Scientist: The target is a sulfurtransferase from Gammaproteobacteria, possibly just one domain of it, and the binder is a nanobody.

Target sequence: MGLLINGEEVLTDEYGYLIHSSDWHENIATVIAEEEAITLVKDHWHVIYLLRNFYQQYHKTPPIRILVNQLAVQIGSEKANSLYLNNLFPKGVLKQASKLAGLPRPARCM

Starting nanobody: DVQLVESGGGLVQPGGSLRLSCAASESIFKTYAMAWYRQGPGEQRELVAVILSSGLAIYADSVKGRFTISRDNAKNMVYLLMSNLRPEDTAVYYCNRDFGGPWGQGTQVTVSS

Here is the predicted structure of the unmutated complex.
Amino acid sequence: MGLLINGEEVLTDEYGYLIHSSDWHENIATVIAEEEAITLVKDHWHVIYLLRNFYQQYHKTPPIRILVNQLAVQIGSEKANSLYLNNLFPKGVLKQASKLAGLPRPARCM
Amino acid sequence: DVQLVESGGGLVQPGGSLRLSCAASESIFKTYAMAWYRQGPGEQRELVAVILSSGLAIYADSVKGRFTISRDNAKNMVYLLMSNLRPEDTAVYYCNRDFGGPWGQGTQVTVSS
Repeated sequence: MGLLINGEEVLTDEYGYLIHSSDWHENIATVIAEEEAITLVKDHWHVIYLLRNFYQQYHKTPPIRILVNQLAVQIGSEKANSLYLNNLFPKGVLKQASKLAGLPRPARCM
Repeated sequence: DVQLVESGGGLVQPGGSLRLSCAASESIFKTYAMAWYRQGPGEQRELVAVILSSGLAIYADSVKGRFTISRDNAKNMVYLLMSNLRPEDTAVYYCNRDFGGPWGQGTQVTVSS
């Protein structure tokens, strides 16, 4: 399976998750967002990089509670909550955010 | 094909400022977010700041408000302006793309009274 990015094929699994997280770059996130019907704004990028940084350090995705706390550092505590995250990622916060971030499919996948 | 050269480190007193520079290859610079990392003595390398190709910056909690990451796309340069430096900022600083490697030699920053 693959995505076409500027004429180059990037390998994905059957659900659209990157096979190799090191292949990821910003244009891949943009292509995946179009397929997910998400218009990327600043706070999507905050979540994407919080996930990538956590994964780079711990080799797993954070629990939602940790993600909310980390997001609050970037955008403030009054805005950083689970409702806001669900609005950013309506089909599942960790599901969609991990896909956009080029990270492995979450264990609680559909 | 990846070429990353860090510079601008040095010895500085607490409360001082330094500006680090990183020269990167054009192909890496145009495609990837660029980041600064640091590694203190006996510590794991940690992310300090990320800057997207759009210019959006994301900071570690420990440096937010004191450090500023920036990029010059015309020169393929990334910068880290460090202000109000503390002894705990002492580390070798590395530049790379997000999820990057191999690593350069880095540039040493030493903050001591």

What is the site like?

Colleague: Mostly helical. With each chain numbered sequentially, the target presents aromatic Trp45 and Tyr49 among polar residues such as Glu26, Lys42, His46, Arg52, Asn53, Gln56 and Gln74, while its loops add Trp24, His25, Val41 and Leu103. All structures and outcomes here are computed, with none confirmed by experiment.

Scientist: The starting nanobody is our baseline. What does mutating its Leu56 to Arg, in CDR2, do?

Colleague: It is predicted to be severely damaging. Leu56 rests against the target's Lys42 and Trp45, whereas the variant has no reliable placement. A positive charge beside that lysine may be the problem.

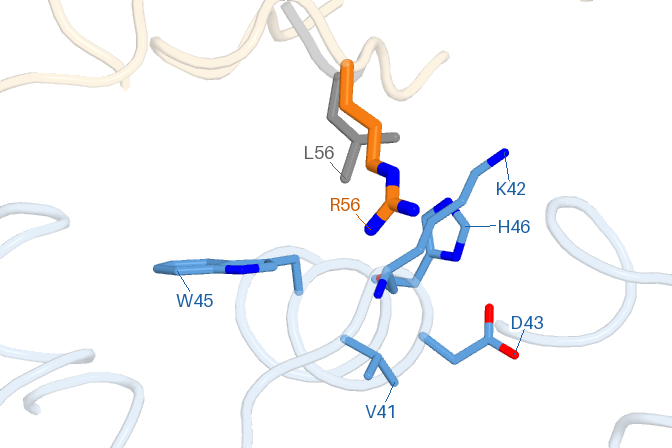
Leu56 to Arg, overlaid on the baseline pose near target Lys42 and Trp45, with the old side chain gray, the new one orange and target residues blue. Each close-up shows one of several predicted models, with close polar atoms joined by dashes; the description keeps to bonds found in a majority of the models.

Scientist: And Tyr32 to His in CDR1, together with Leu56 to Val?

Colleague: The pair is predicted to be deleterious. Tyr32 touches the target's His25, and Leu56 its Lys42 and Trp45. Both replacements are smaller and might reach less well, but the variant's pose is uncertain and neither can be singled out.

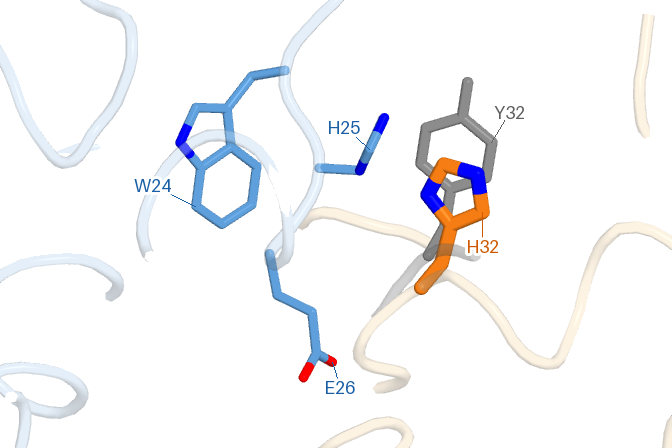
Tyr32 to His, with target Trp24, His25 and Glu26.

Scientist: What about Ala33 to Ser, also in CDR1?

Colleague: That is predicted to destabilize the complex. Alanine's methyl group lies against the target's Tyr49. No dependable pose emerges with serine, whose hydroxyl perhaps suits that aromatic surface poorly.

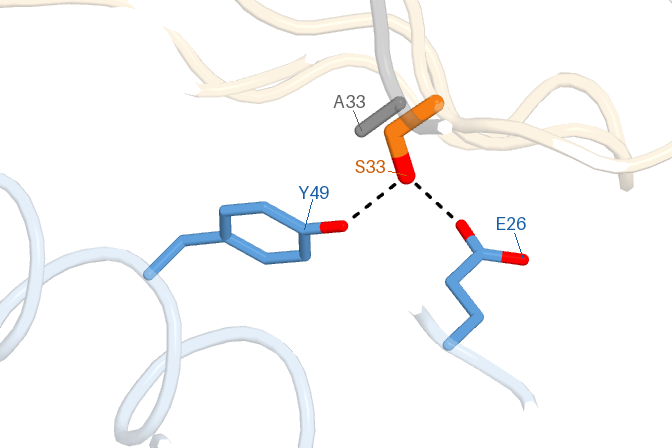
Ala33 to Ser, with target Glu26 and Tyr49.

Scientist: In CDR3, how does Asp98 to Leu fare?

Colleague: It is predicted to be highly deleterious. Asp98 touches the target's Tyr49 and forms a salt bridge with its Arg52. Leucine cannot pair with that charge, which may be why the variant finds no convincing pose.

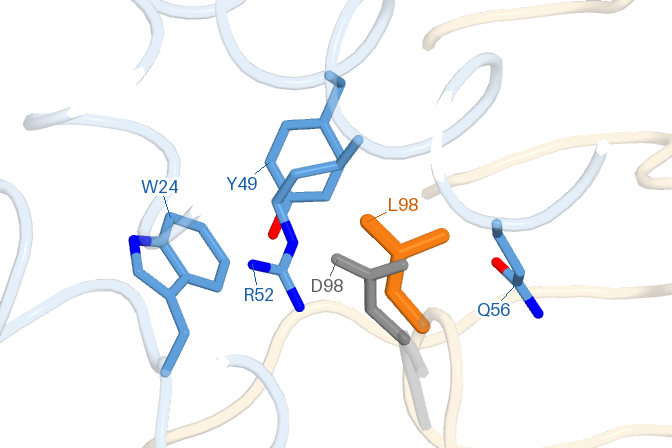
Asp98 to Leu, overlaid on the baseline pose near target Tyr49 and Arg52.

Scientist: And Asp98 to Pro?

Colleague: This too is predicted to be very damaging, with the docking left unresolved. Proline likewise removes the partner for the target's Arg52, and it may also constrain the loop's backbone.

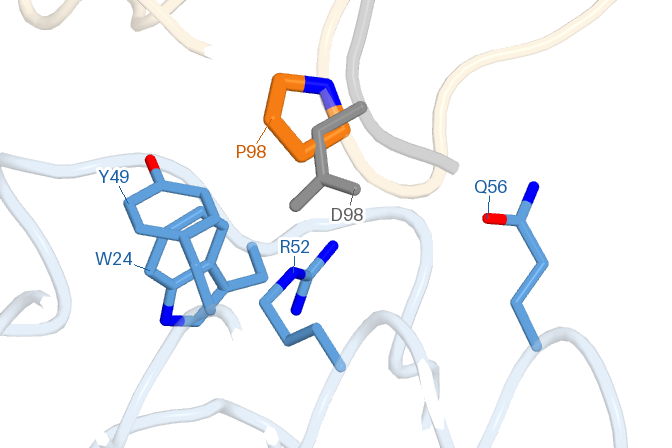
Asp98 to Pro, with target Trp24, Tyr49, Arg52 and Gln56.

Scientist: Suppose we combine Tyr32 to Phe with Leu56 to Met.

Colleague: The combination is predicted to be neutral. Phe32 still meets the target's His25, and Met56 its Lys42 and Trp45, so these similarly sized substitutes appear to do the same jobs. The binder's Asp98 picks up target Trp24, while its Ala33 loses Tyr49. The baseline stays.

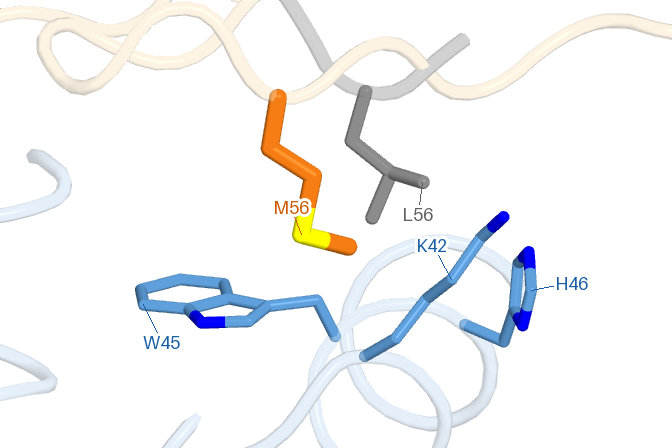
Leu56 to Met, with target Lys42, Trp45 and His46.

Scientist: What happens with Leu52 to Met, in CDR2?

Colleague: It is predicted to be advantageous and becomes the baseline. Methionine touches the same target residues as leucine: Glu26, Trp45 and Tyr49. The binder's Phe99 also gains a backbone hydrogen bond to target Gln56. A flexible, sulfur-containing chain may fit the aromatic rings better, though the contacts don't establish that.

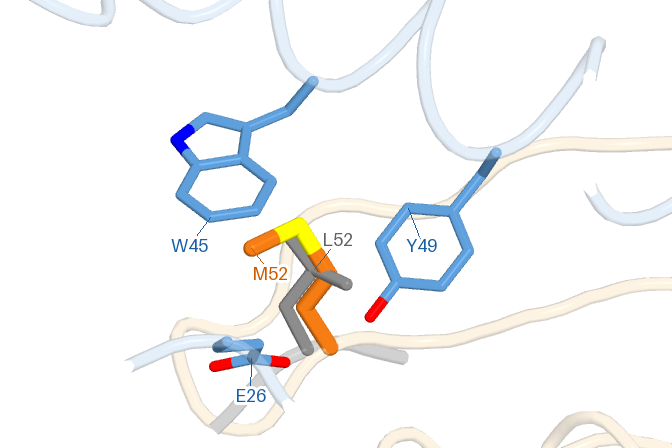
Leu52 to Met, with target Glu26, Trp45 and Tyr49.

Scientist: And its neighbor, Ser53 to Gly?

Colleague: That is predicted to destabilize the complex greatly. Ser53 hydrogen bonds to the target's Glu26 through both backbone and side chain. Glycine lacks the hydroxyl and could loosen the loop, and the variant cannot be placed with confidence.

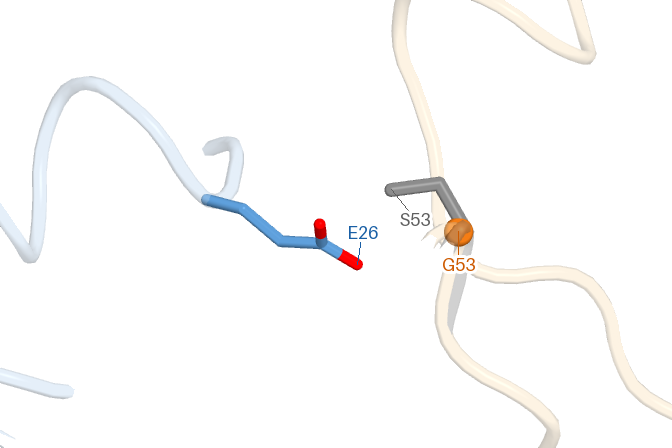
Ser53 to Gly, overlaid on the baseline pose beside target Glu26.

Scientist: How about Val50 to Phe with Leu56 to Trp, both in CDR2?

Colleague: Together they are predicted to stabilize the complex, and both enter the baseline. Trp56 keeps the target's Lys42 and Trp45 and adds Val41, plausibly because its broad ring covers more surface. Phe50 meets target Asn53 where valine met Tyr49, and the binder's Met52 loses Glu26. The credit can't be divided between the two mutations.

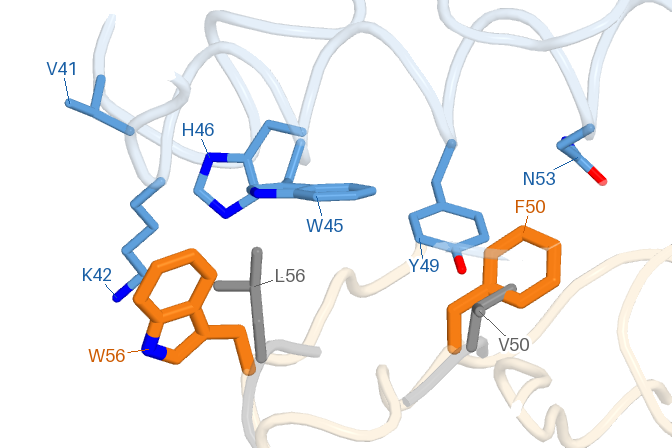
Val50 to Phe and Leu56 to Trp, with target Val41, Lys42, Trp45, Tyr49 and Asn53.

Scientist: What of Ala33 to Phe, paired with Tyr59 to Ser in CDR2?

Colleague: This variant is predicted to be damaging. Phe33 trades the target's Tyr49 for Trp24, Glu26 and Trp45, while Ser59 only grazes target Gln74, to which Tyr59 made a backbone hydrogen bond. Other contacts shift: the binder's Leu47 and Phe50 reach Tyr49, Met52 swaps it for Glu26, and Asp61 loses target Val73. Either the added bulk or the lost bond could be responsible.

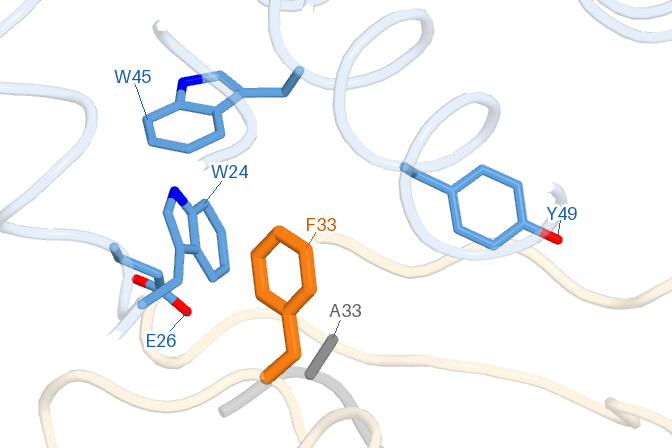
Ala33 to Phe, with target Trp24, Glu26, Trp45 and Tyr49.

Scientist: And Thr31 to Tyr, in CDR1?

Colleague: It is predicted to be deleterious. Tyrosine keeps threonine's contact with the target's His25 and adds Asn27, plus a backbone-to-backbone hydrogen bond with Glu26. However, the binder's Lys64 loses target Val73, and Phe99 loses its bond to Gln56. Local gains may come at the cost of fit elsewhere.

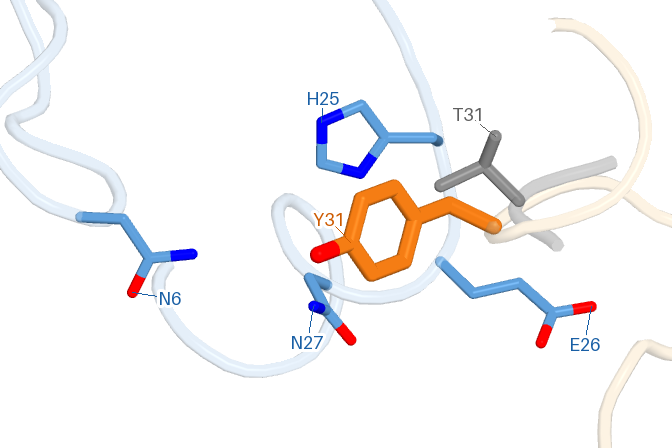
Thr31 to Tyr, with target His25, Glu26 and Asn27.

Scientist: What do Trp56 to Glu and Tyr59 to His do together?

Colleague: They are predicted to be strongly damaging. Glu56 forms a salt bridge with the target's Lys42 but gives up Val41 and Trp45. His59 retains the backbone bond to target Gln74, and the binder's Asp98 loses Tyr49. The charge pair may be a poor exchange for nonpolar packing, although histidine could share the blame.

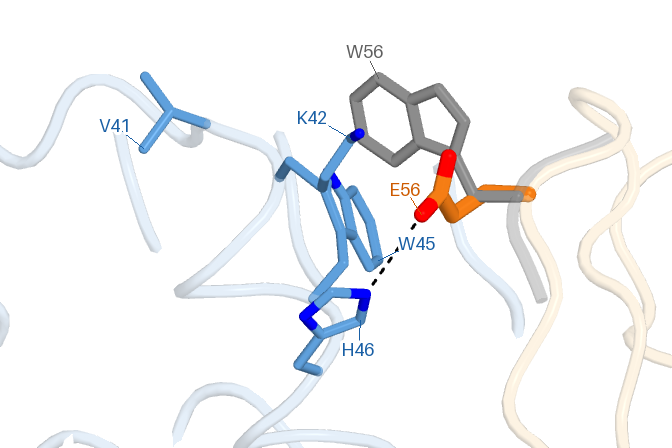
Trp56 to Glu, with target Val41, Lys42, Trp45 and His46.

Scientist: How does Ser53 to Gly behave in the present baseline?

Colleague: Again it is predicted to be highly deleterious. This time there is a pose: the backbone bond to the target's Glu26 survives, and the side-chain bond is gone. The binder's Lys64 also loses Val73, and Phe99 its bond to Gln56. This suggests that serine's hydroxyl matters.

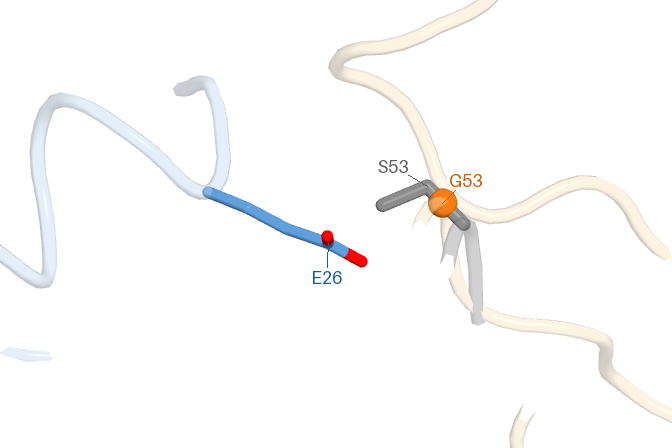
Ser53 to Gly, with target Glu26.

Scientist: And Tyr59 to Trp on its own?

Colleague: It is predicted to be tolerated, with no real gain, so tyrosine stays. The backbone bond to the target's Gln74 persists, and one large aromatic seems able to replace another. The binder's Phe99 loses its bond to target Gln56 here too, so that loss alone is unlikely to explain the earlier setbacks.

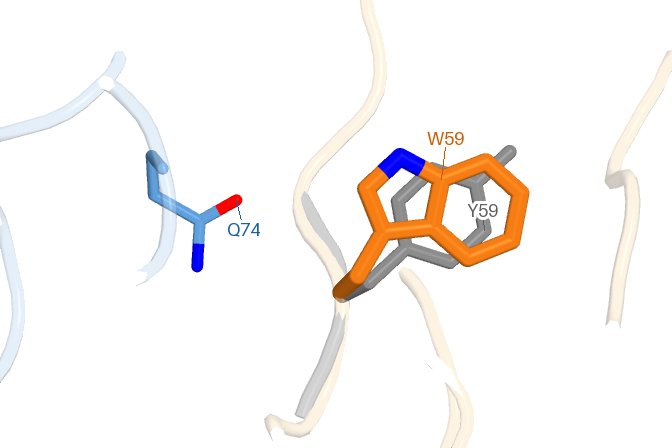
Tyr59 to Trp, with target Gln74.

Scientist: What about Asp98 to Asn?

Colleague: It is predicted to destabilize the complex severely, and no trustworthy pose remains. Asparagine has nearly the shape of aspartate but no charge. Taken with leucine and proline, it points to the salt bridge with the target's Arg52 as the key feature.

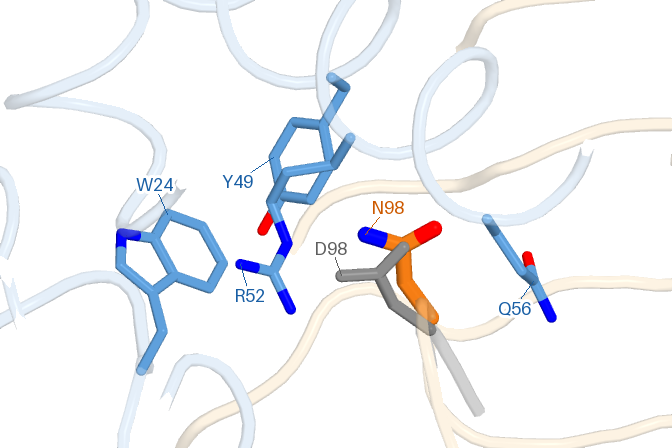
Asp98 to Asn, with target Trp24, Tyr49, Arg52 and Gln56.

Scientist: How does Phe50 to Leu turn out?

Colleague: It is predicted to be highly beneficial and is carried into the baseline. Phenylalanine lies against the target's Asn53, whereas leucine returns to Tyr49, which the original valine touched. A medium-sized aliphatic chain probably fits against that ring better. The gain comes even though the binder's Phe99 loses its bond to target Gln56.

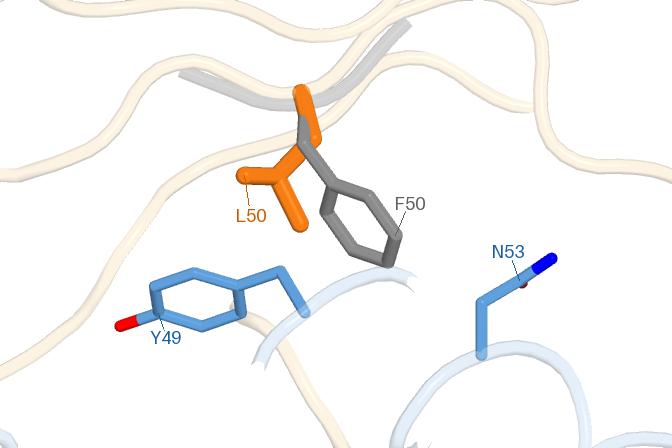
Phe50 to Leu, with target Tyr49 and Asn53.

Scientist: And Ile58 to Phe, in CDR2?

Colleague: That is predicted to be damaging. Isoleucine nestles among the target's His46, Tyr49, Leu50 and Gln74, and phenylalanine keeps only Tyr49 and Gln74. The flat ring seems a poorer fit, and a contact gained between binder Tyr32 and target His25 doesn't compensate.

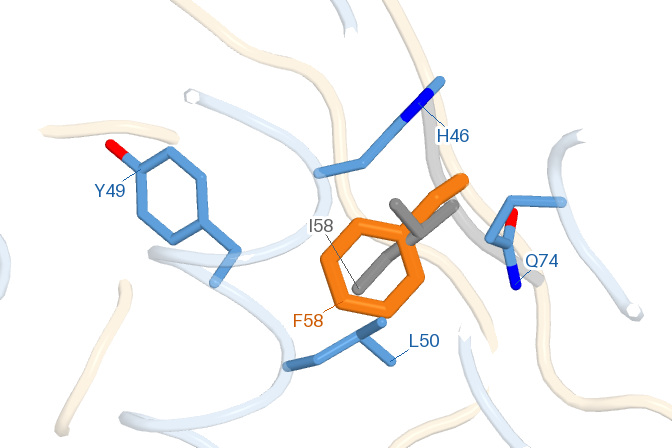
Ile58 to Phe, with target His46, Tyr49, Leu50 and Gln74.

Scientist: What does Tyr59 to Asp do?

Colleague: It is predicted to be very deleterious. The backbone bond to the target's Gln74 remains, while the binder's Met52 loses target His46. Those contacts hardly explain so large an effect, though a large aromatic side chain may support this part of the nanobody in a way that a small, charged one cannot.

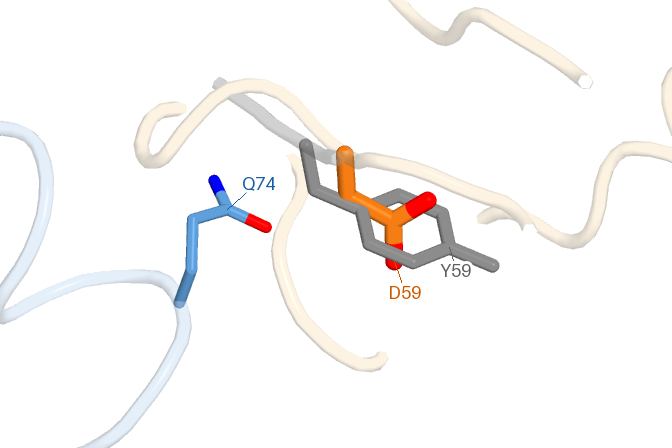
Tyr59 to Asp, with target Gln74.

Scientist: Which design is best overall?

Colleague: The one carrying Val50 to Leu, Leu52 to Met and Leu56 to Trp, all in CDR2. It is predicted to be strongly advantageous relative to the start, and its interface is modelled with confidence.

Final nanobody: DVQLVESGGGLVQPGGSLRLSCAASESIFKTYAMAWYRQGPGEQRELVALIMSSGWAIYADSVKGRFTISRDNAKNMVYLLMSNLRPEDTAVYYCNRDFGGPWGQGTQVTVSS

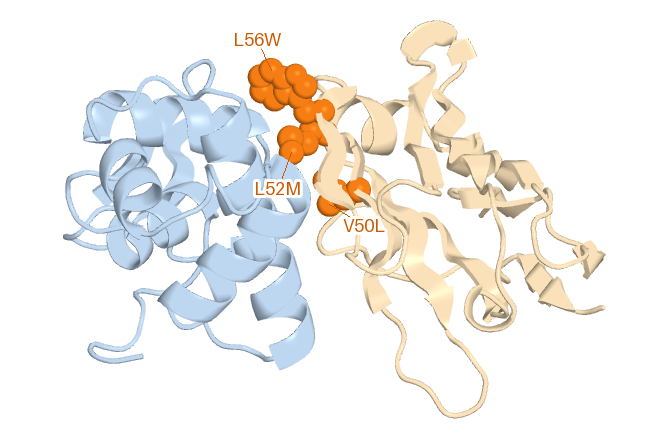
The final complex, with the target pale blue, the binder pale orange and side chains that differ from the start as orange spheres.

Scientist: So what does this target want from a binder?

Colleague: The predictions favor nonpolar packing around the target's Trp45 and Tyr49, flanked by specific polar contacts. On the binder, that means a small Ala33 and an aliphatic Leu50 against Tyr49, a flexible Met52 against Trp45, His46 and Tyr49, and a branched Ile58 reaching His46 through to Gln74. Position 56 appears to suit a sizable uncharged side chain, such as tryptophan over the target's Val41, Lys42 and Trp45, although tryptophan only arrives alongside another mutation.

For the polar contacts, they favor the binder's Ser53 bonded to target Glu26 and its negatively charged Asp98 paired with target Arg52. Binder position 59, whose backbone bonds to target Gln74, does best with tyrosine or tryptophan.

They disfavor removing the binder's charge at 98 or hydroxyl at 53, and placing arginine or probably glutamate at 56, aspartate at 59, serine at 33, or aromatic bulk at 31, 50 or 58. An extra contact or salt bridge counts for little in these predictions if the surrounding packing suffers.